# A nanobody against a bacterial PadR-type regulator

The target is a bacterial transcription regulator PadR N-terminal domain-containing protein: MTQRHGFIGEFEQMVLLAVLQLGTAAYGPDISDELEQKANRRVSRGALYSSLDRLKHKGFLRWEIEGATSERGGHPKRRFEVTPAGLKALRAAHQALANLTAGLEEVLG

The starting binder is a 124-residue nanobody: QVQLQESGGGLVQAGESLRLSCAASGGTSSVNSMGWFRQAPGKEREFVASISLVRRTTYAMDFVKGRFTISRDNSKNTLYLQMNSLKPEDTAVYYCAALKLAITFVSAERYEYWGQGTQVTVSS

Every structure and outcome here is predicted, and none rests on a binding measurement. Numbering runs sequentially along each chain and follows no antibody scheme.

One side of the target site holds helical Leu20 and Gln21 and a loop bearing Thr24, Ala25 and Tyr27. The other offers charged strand residues, including Arg62, Glu66, Arg79 and Glu81, then runs through Val82 and Thr83 into a helix with Pro84 and Leu87.

From the binder's CDR2 loop, Arg55 reaches Gln21 and Tyr59 covers Thr24 and Ala25. Its CDR3 loop stretches from Leu20 across Glu81 to Pro84, while framework residues Phe47 and Met61 touch Thr24 and Glu66, respectively. Each step mutates the running best, initially this starting binder.

## The Thr24 loop and the backbone near Pro84

Step 1 combines Tyr59→Phe and Arg110→Tyr. Predicted binding strength is higher than for the starting binder. Phe59 keeps the packing on target Thr24 and Ala25. Tyr110 gives up a salt bridge to target Glu81, but hydrogen-bonds to the backbone of Thr83 as well as Val82 and removes a positive charge beside Arg62. Relief of that repulsion may help, though neither mutation is tested alone. Both carry forward.

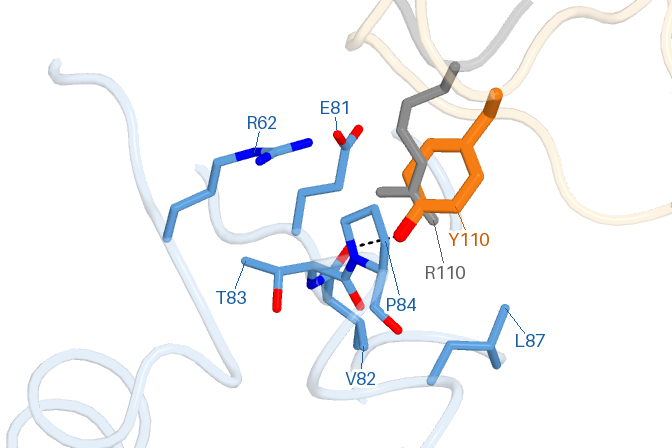
Arg110→Tyr near target Arg62, Glu81, Val82 and Thr83, with the old side chain gray, the new one orange and target residues blue. Each close-up shows one of several predicted models, with close polar atoms joined by dashes; the text follows the consensus of the predictions, so the two can differ.

With Phe59→Glu and Tyr110→Phe in step 2, the modelled association deteriorates. Glu59 hydrogen-bonds to target Thr24 but leaves Ala25. Phe110 rests against target Thr83 and Pro84, yet has no hydroxyl to bond with the backbone. Binder Arg55 and Ser107 also lose hydrogen bonding, so the cost may be spread widely.

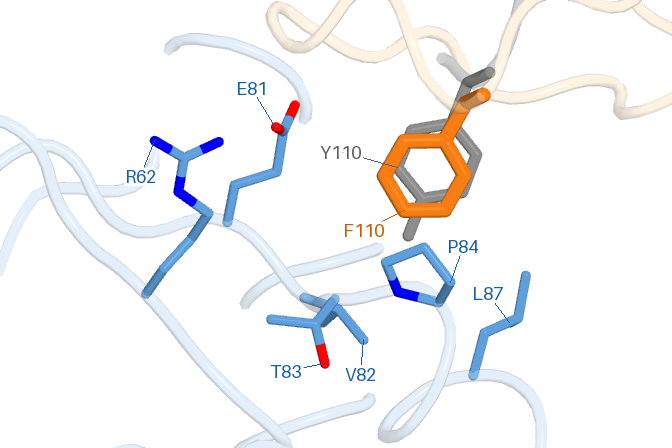
Tyr110→Phe beside target Val82, Thr83 and Pro84.

Step 3 introduces Arg55→Gln and Phe59→Tyr. Owing to this pair, the complex is predicted to weaken greatly. Previously, Arg55 bonded to target Gln21 and Phe59 lay on Thr24 and Ala25. The variant cannot be placed reliably, so its contacts are unknown. Since the starting binder accommodates Tyr59, suspicion leans toward the loss of arginine.

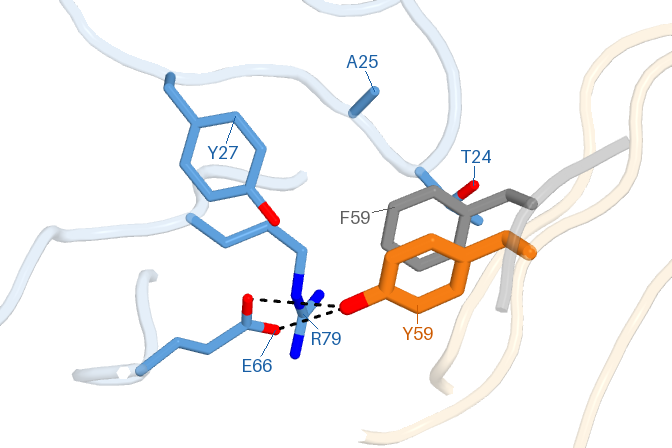
Phe59→Tyr among target Thr24, Ala25, Tyr27, Glu66 and Arg79.

## Gln21 and the charged strands

In step 4, the variant with Ser107→Gly and Glu109→Ile is expected to bind about as strongly as the running best. Serine's hydrogen bonds to target Arg62 and Glu81 disappear, as does glutamate's salt bridge to Arg62, and the replacements only graze the surface. The binder shifts, losing the bonds from its Arg55 to Gln21. New contacts may compensate: binder Phe59 meets target Glu66, binder Ile103 meets Gln21, and binder Asp62 bonds to the Gly67 backbone. The pair is not kept.

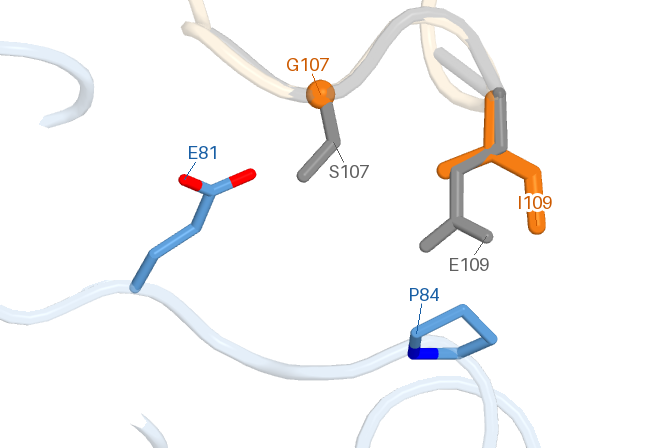
Ser107→Gly and Glu109→Ile near target Glu81 and Pro84, with the old binder overlaid on the new pose.

Step 5 tests Arg55→Ser alone. Computed binding strength is lower than for the running best. Arginine's long side chain bonded to both the backbone and side chain of target Gln21. Serine is probably too short to do so, although the variant gives no dependable pose in which to check.

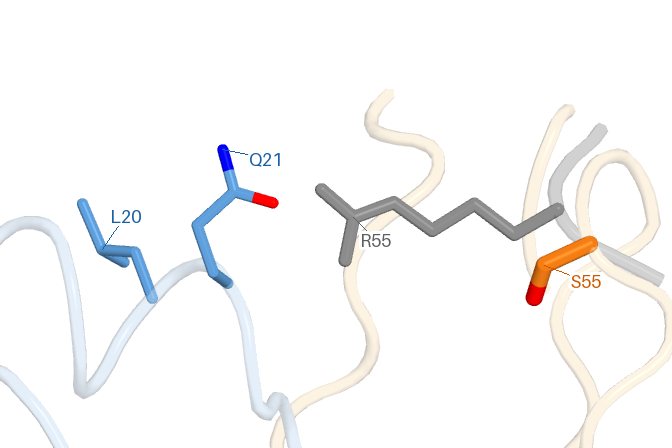
Arg55→Ser beside target Leu20 and Gln21.

With Phe105→Tyr and Glu109→Arg in step 6, the predicted association deteriorates sharply. Phe105 had packed against target Leu20 and Glu81, and Glu109 had paired with Arg62. No trustworthy arrangement emerges for the variant. A hydroxyl near leucine and a positive charge facing arginine are both plausible liabilities.

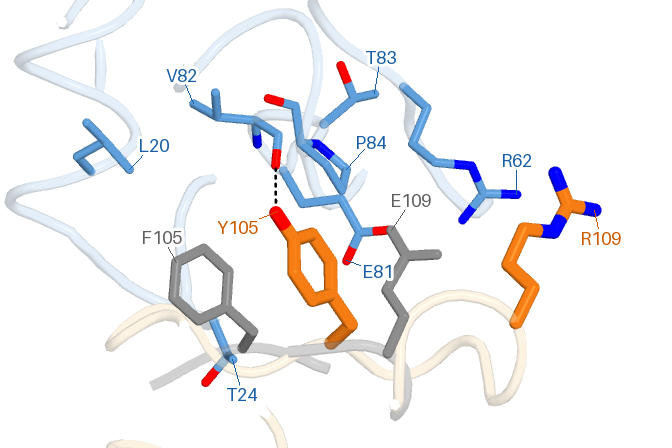
Phe105→Tyr and Glu109→Arg with target Leu20, Arg62, Glu81 and Pro84.

Step 7 makes the single mutation Val106→Ala. Owing to it, the modelled complex strengthens greatly. Alanine gives up valine's packing on target Thr24 and Arg79 but retains the backbone hydrogen bond to Glu81. Elsewhere, binder Phe47 now touches Thr24, binder Ser50 bonds to that same threonine, and binder Phe59 reaches Tyr27. The branched valine may have been propping the surfaces apart, so that a smaller residue lets its neighbours settle. Ala106 joins the running best.

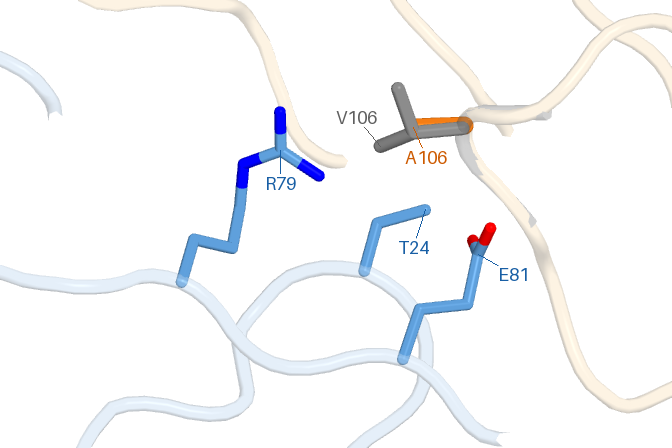
Val106→Ala beside target Thr24, Arg79 and Glu81.

In step 8, the variant with Glu109→Pro and Tyr110→Arg is predicted to bind far less strongly than the running best. Pro109 makes no lasting contact, forfeiting the salt bridge to target Arg62. Arg110 recovers its bridge to target Glu81 but loses the Thr83 backbone bond, and binder Phe105 leaves Leu20. Proline may also constrain the loop. Trading one salt bridge for another need not be an even exchange.

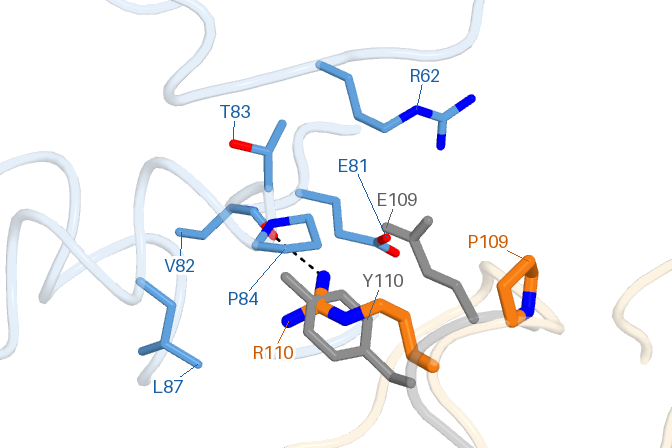
Glu109→Pro and Tyr110→Arg near target Arg62, Glu81, Thr83 and Pro84.

## Around Thr24 and Glu81

Step 9 pairs Ser50→Asn with Glu112→Asp. Predicted binding strength rises above that of the running best. Binder residue 50 hydrogen-bonds to target Thr24 before and after, while residue 112 has no persistent target contact in either form. The contacts therefore do not explain the gain, though the amide might offer better bonding geometry. Both mutations carry forward.

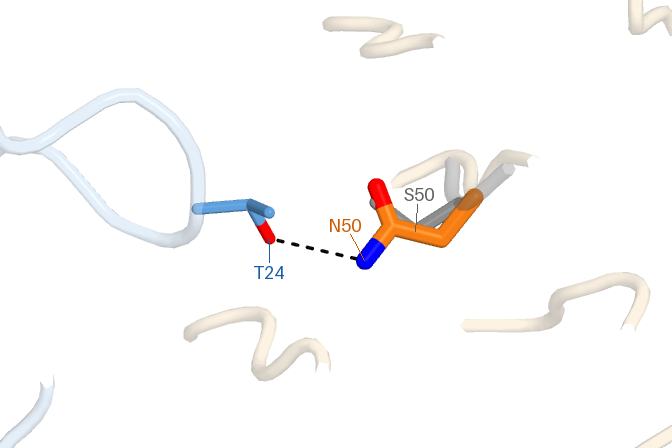
Ser50→Asn beside target Thr24.

With Ile103→Thr and Ser107→Ile in step 10, the computed association deteriorates. Thr103 still touches target Leu20. Ile107 lies against target Arg62 and Glu81 without serine's hydrogen bonds, and binder Glu109 loses its salt bridge. A bulky hydrocarbon probably suits this charged patch poorly, and a new bond from the binder's Thr104 backbone to Thr24 does not rescue the pair.

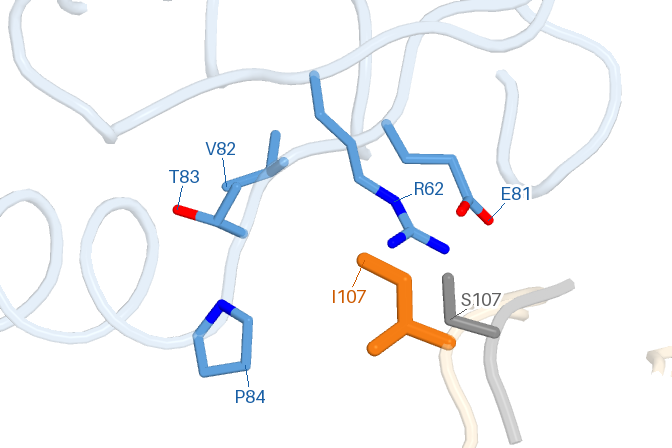
Ser107→Ile near target Arg62 and Glu81.

Step 11 brings Phe59→Leu and Ser107→Tyr. Owing to these mutations, the complex is expected to weaken severely. Phe59 had spanned target Thr24, Ala25, Tyr27 and Arg79, while Ser107 bonded to Arg62 and Glu81. Leucine may cover less surface and tyrosine may crowd the strands, but the variant's placement is too uncertain to tell.

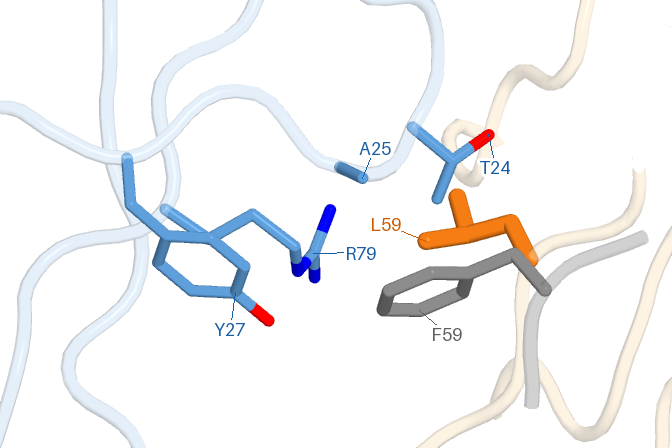
Phe59→Leu overlaid on the earlier pose, with target Thr24, Ala25, Tyr27 and Arg79.

In step 12, the variant with Phe59→Tyr and Ala106→Gly is modelled as binding less strongly than the running best. Tyr59 preserves the ring's packing and adds hydrogen bonds to target Tyr27 and Glu66, while Gly106 keeps the backbone bond to Glu81. These contacts do not account for the decline. Glycine's flexibility, or the cost of stripping water from the hydroxyl, could outweigh the added bonds.

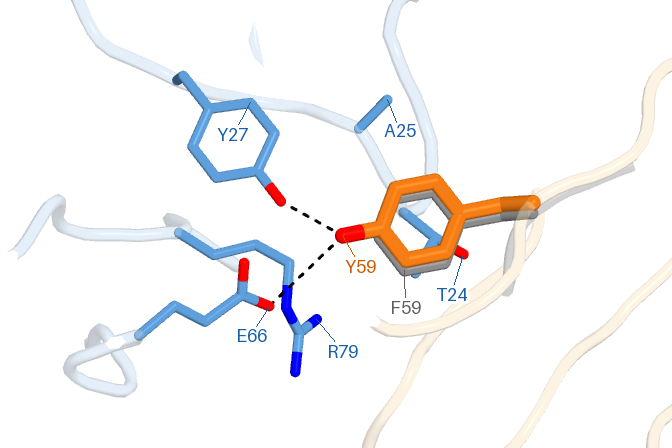
Phe59→Tyr with target Thr24, Ala25, Tyr27, Glu66 and Arg79.

Step 13 tests Glu109→Asp alone. Predicted binding strength is about level with the running best. The shorter acid keeps the salt bridge to target Arg62 and loses contact with Pro84, suggesting that charge matters more than that packing in this pose. Glu109 stays.

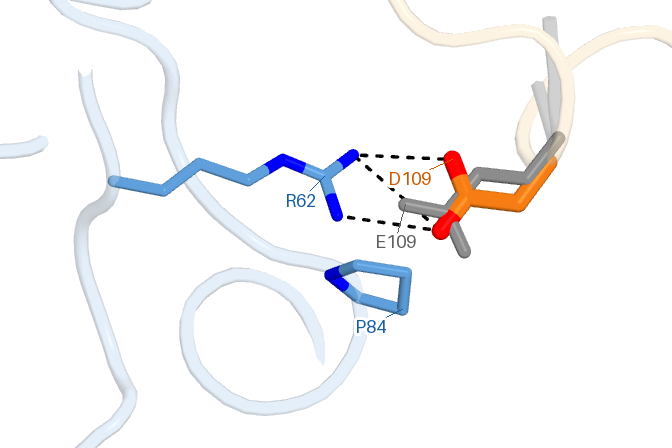
Glu109→Asp beside target Arg62 and Pro84.

## Across the site from Leu20 to Leu87

With Arg55→Ser and Ser107→Val in step 14, the modelled association deteriorates greatly. Ser55 no longer holds target Gln21, and Val107 replaces hydrogen bonds with packing on Glu81 and Pro84. Other contacts rearrange, with binder Ile103 moving from Leu20 to Gln21 and binder Phe47 leaving Thr24. Removing polar anchors on both sides of the site may explain the size of the loss.

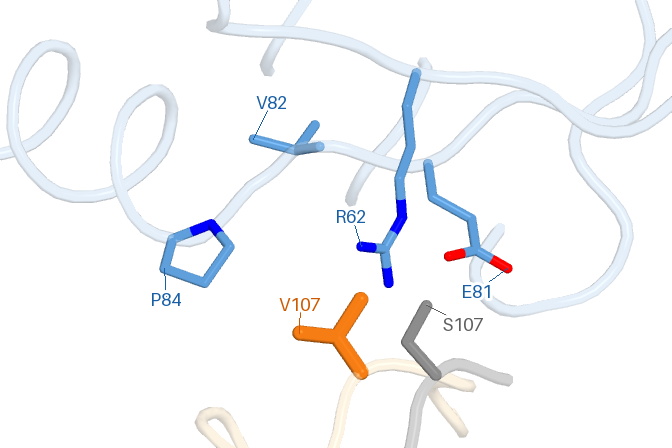
Ser107→Val near target Arg62, Glu81, Val82 and Pro84.

Step 15 combines Asn50→His and Arg55→Thr. Owing to the pair, the predicted complex becomes much weaker. Neither new residue keeps a stable contact, so their bonds to target Thr24 and Gln21 vanish. Binder Thr104 also loses a bond to Thr24, and binder Phe59 leaves Arg79. Histidine may fit poorly where the amide sat, and threonine probably lacks arginine's reach.

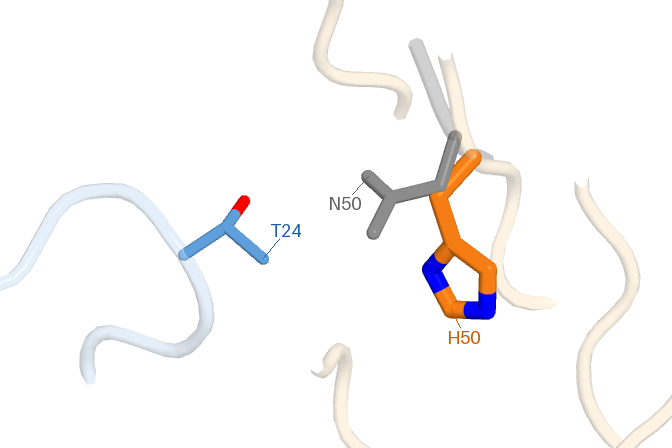
Asn50→His beside target Thr24.

In step 16, the variant with Phe105→Thr and Tyr110→Phe is expected to bind less strongly than the running best. Thr105 gains a backbone bond to target Thr24 but abandons the packing on Leu20 and Glu81, and binder Ala106 loses its bond to Glu81. Phe110 still covers target Pro84 and Leu87 without bonding to the Val82 and Thr83 backbone. This echoes step 2, though either mutation could be responsible.

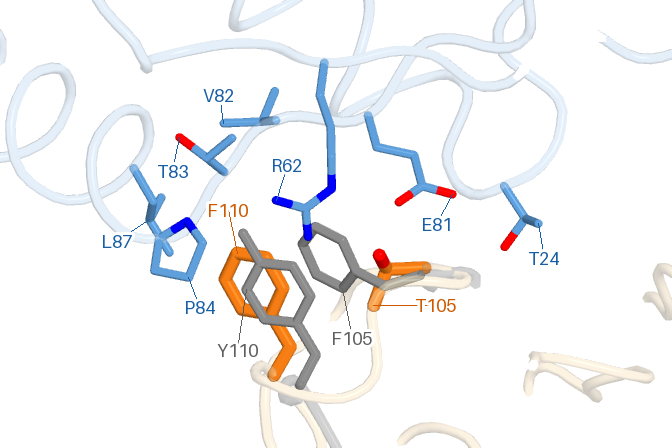
Phe105→Thr and Tyr110→Phe with target Thr24, Glu81, Thr83, Pro84 and Leu87.

Step 17 tests Phe59→Pro alone. Computed binding strength falls below that of the running best. Where the aromatic ring covered target Thr24, Ala25, Tyr27 and Arg79, proline makes no sustained contact. Lost packing is the simplest explanation, although proline could also disturb the binder's backbone.

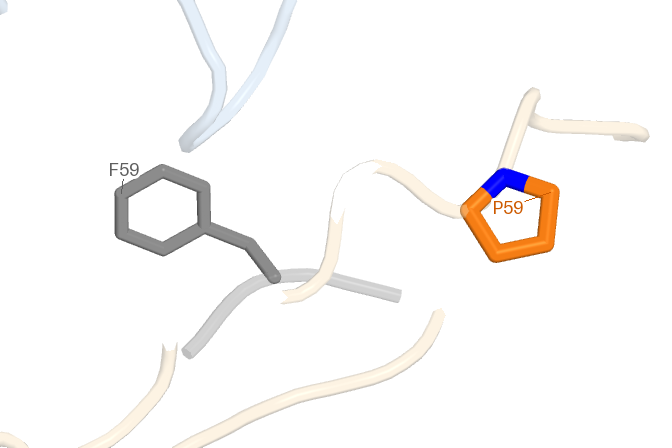
Phe59→Pro with the old binder overlaid on the new pose and no target residues drawn.

With Ile103→Thr and Glu109→Gln in step 18, the predicted association deteriorates steeply. Thr103 keeps contact with target Leu20 and adds a bond to its backbone. Gln109 retains the packing on target Pro84 but cannot form a salt bridge with Arg62. Comparison with aspartate in step 13 points toward the lost charge, although Thr103 also appears in step 10 and may contribute.

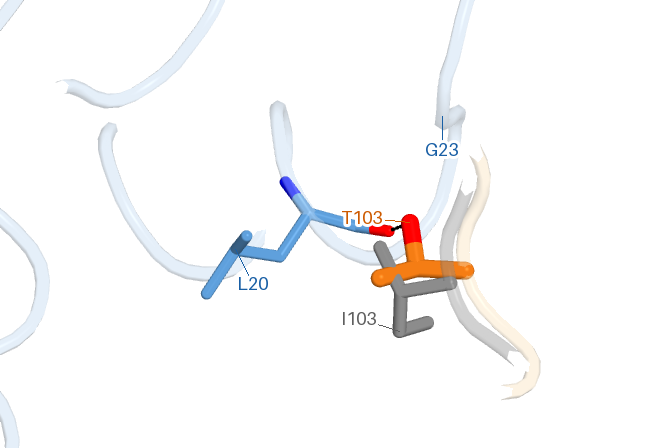
Ile103→Thr near target Leu20 and Gly23.

Step 19 pairs Phe59→Leu with Phe105→Arg. Owing to these mutations, the complex is computed to weaken greatly. One ring had covered the target's Thr24 loop and Arg79, the other Leu20 and Glu81. The variant has no reliable pose, so nothing shows whether Arg105 could pair with Glu81. Losing both broad packing surfaces is a plausible cause.

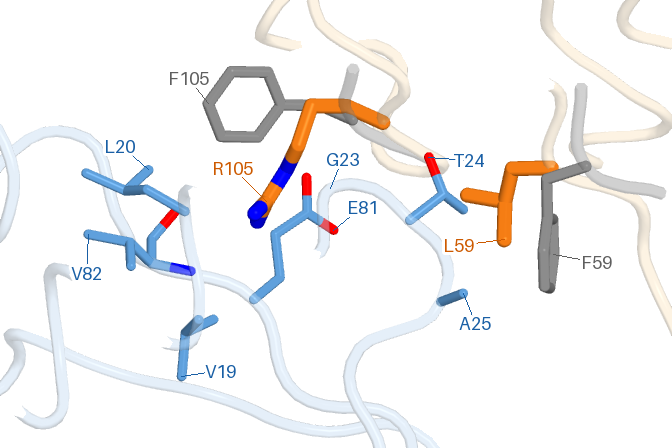
Phe59→Leu and Phe105→Arg overlaid on the earlier pose, with target Leu20, Thr24, Ala25 and Glu81.

## The interface as a whole

The overall best design comes from step 9: QVQLQESGGGLVQAGESLRLSCAASGGTSSVNSMGWFRQAPGKEREFVANISLVRRTTFAMDFVKGRFTISRDNSKNTLYLQMNSLKPEDTAVYYCAALKLAITFASAEYYDYWGQGTQVTVSS

It carries Ser50→Asn, Tyr59→Phe, Val106→Ala, Arg110→Tyr and Glu112→Asp. Its interface is modelled with confidence, and it is predicted to bind far better than the starting nanobody.

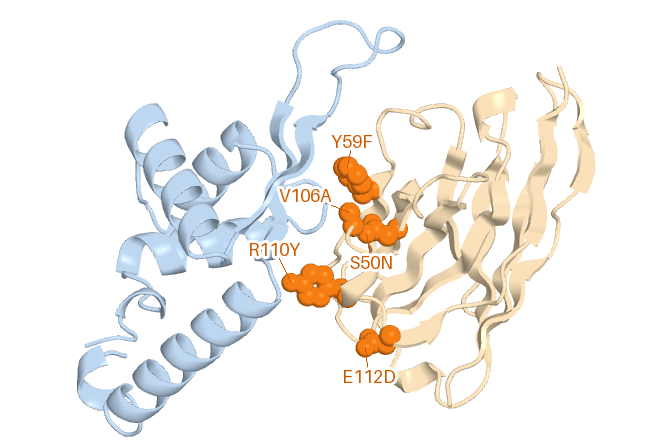
The final complex, with the target pale blue, the binder pale orange and side chains that differ from the start as orange spheres.

Around target Leu20, Gln21 and the Thr24 loop, the predictions favor a long hydrogen-bond donor at binder position 55, a phenyl ring at 59 and a small alanine at 106. Single mutations support all three. Paired mutations suggest, less directly, a compact polar residue at 50 and hydrophobic side chains at 103 and 105.

Along the strands and toward Pro84, they favor a small hydroxyl at binder position 107, either acid at 109 facing target Arg62, and tyrosine at 110 to combine packing with bonds to the target backbone. The polar contacts of 55, 107 and 109 appear specific to this pose, since the shifted binder of step 4 does about as well without them.

The predictions argue against shortening binder Arg55 or putting proline at 59. With less certainty, they also disfavor larger side chains at 107, glycine at 106, a positive charge near target Arg62, and removal of the ring at 105 or the hydroxyl at 110. Above all they favor fit over added contacts: trimming valine to alanine brings the largest gain, while several variants with new hydrogen bonds fare worse.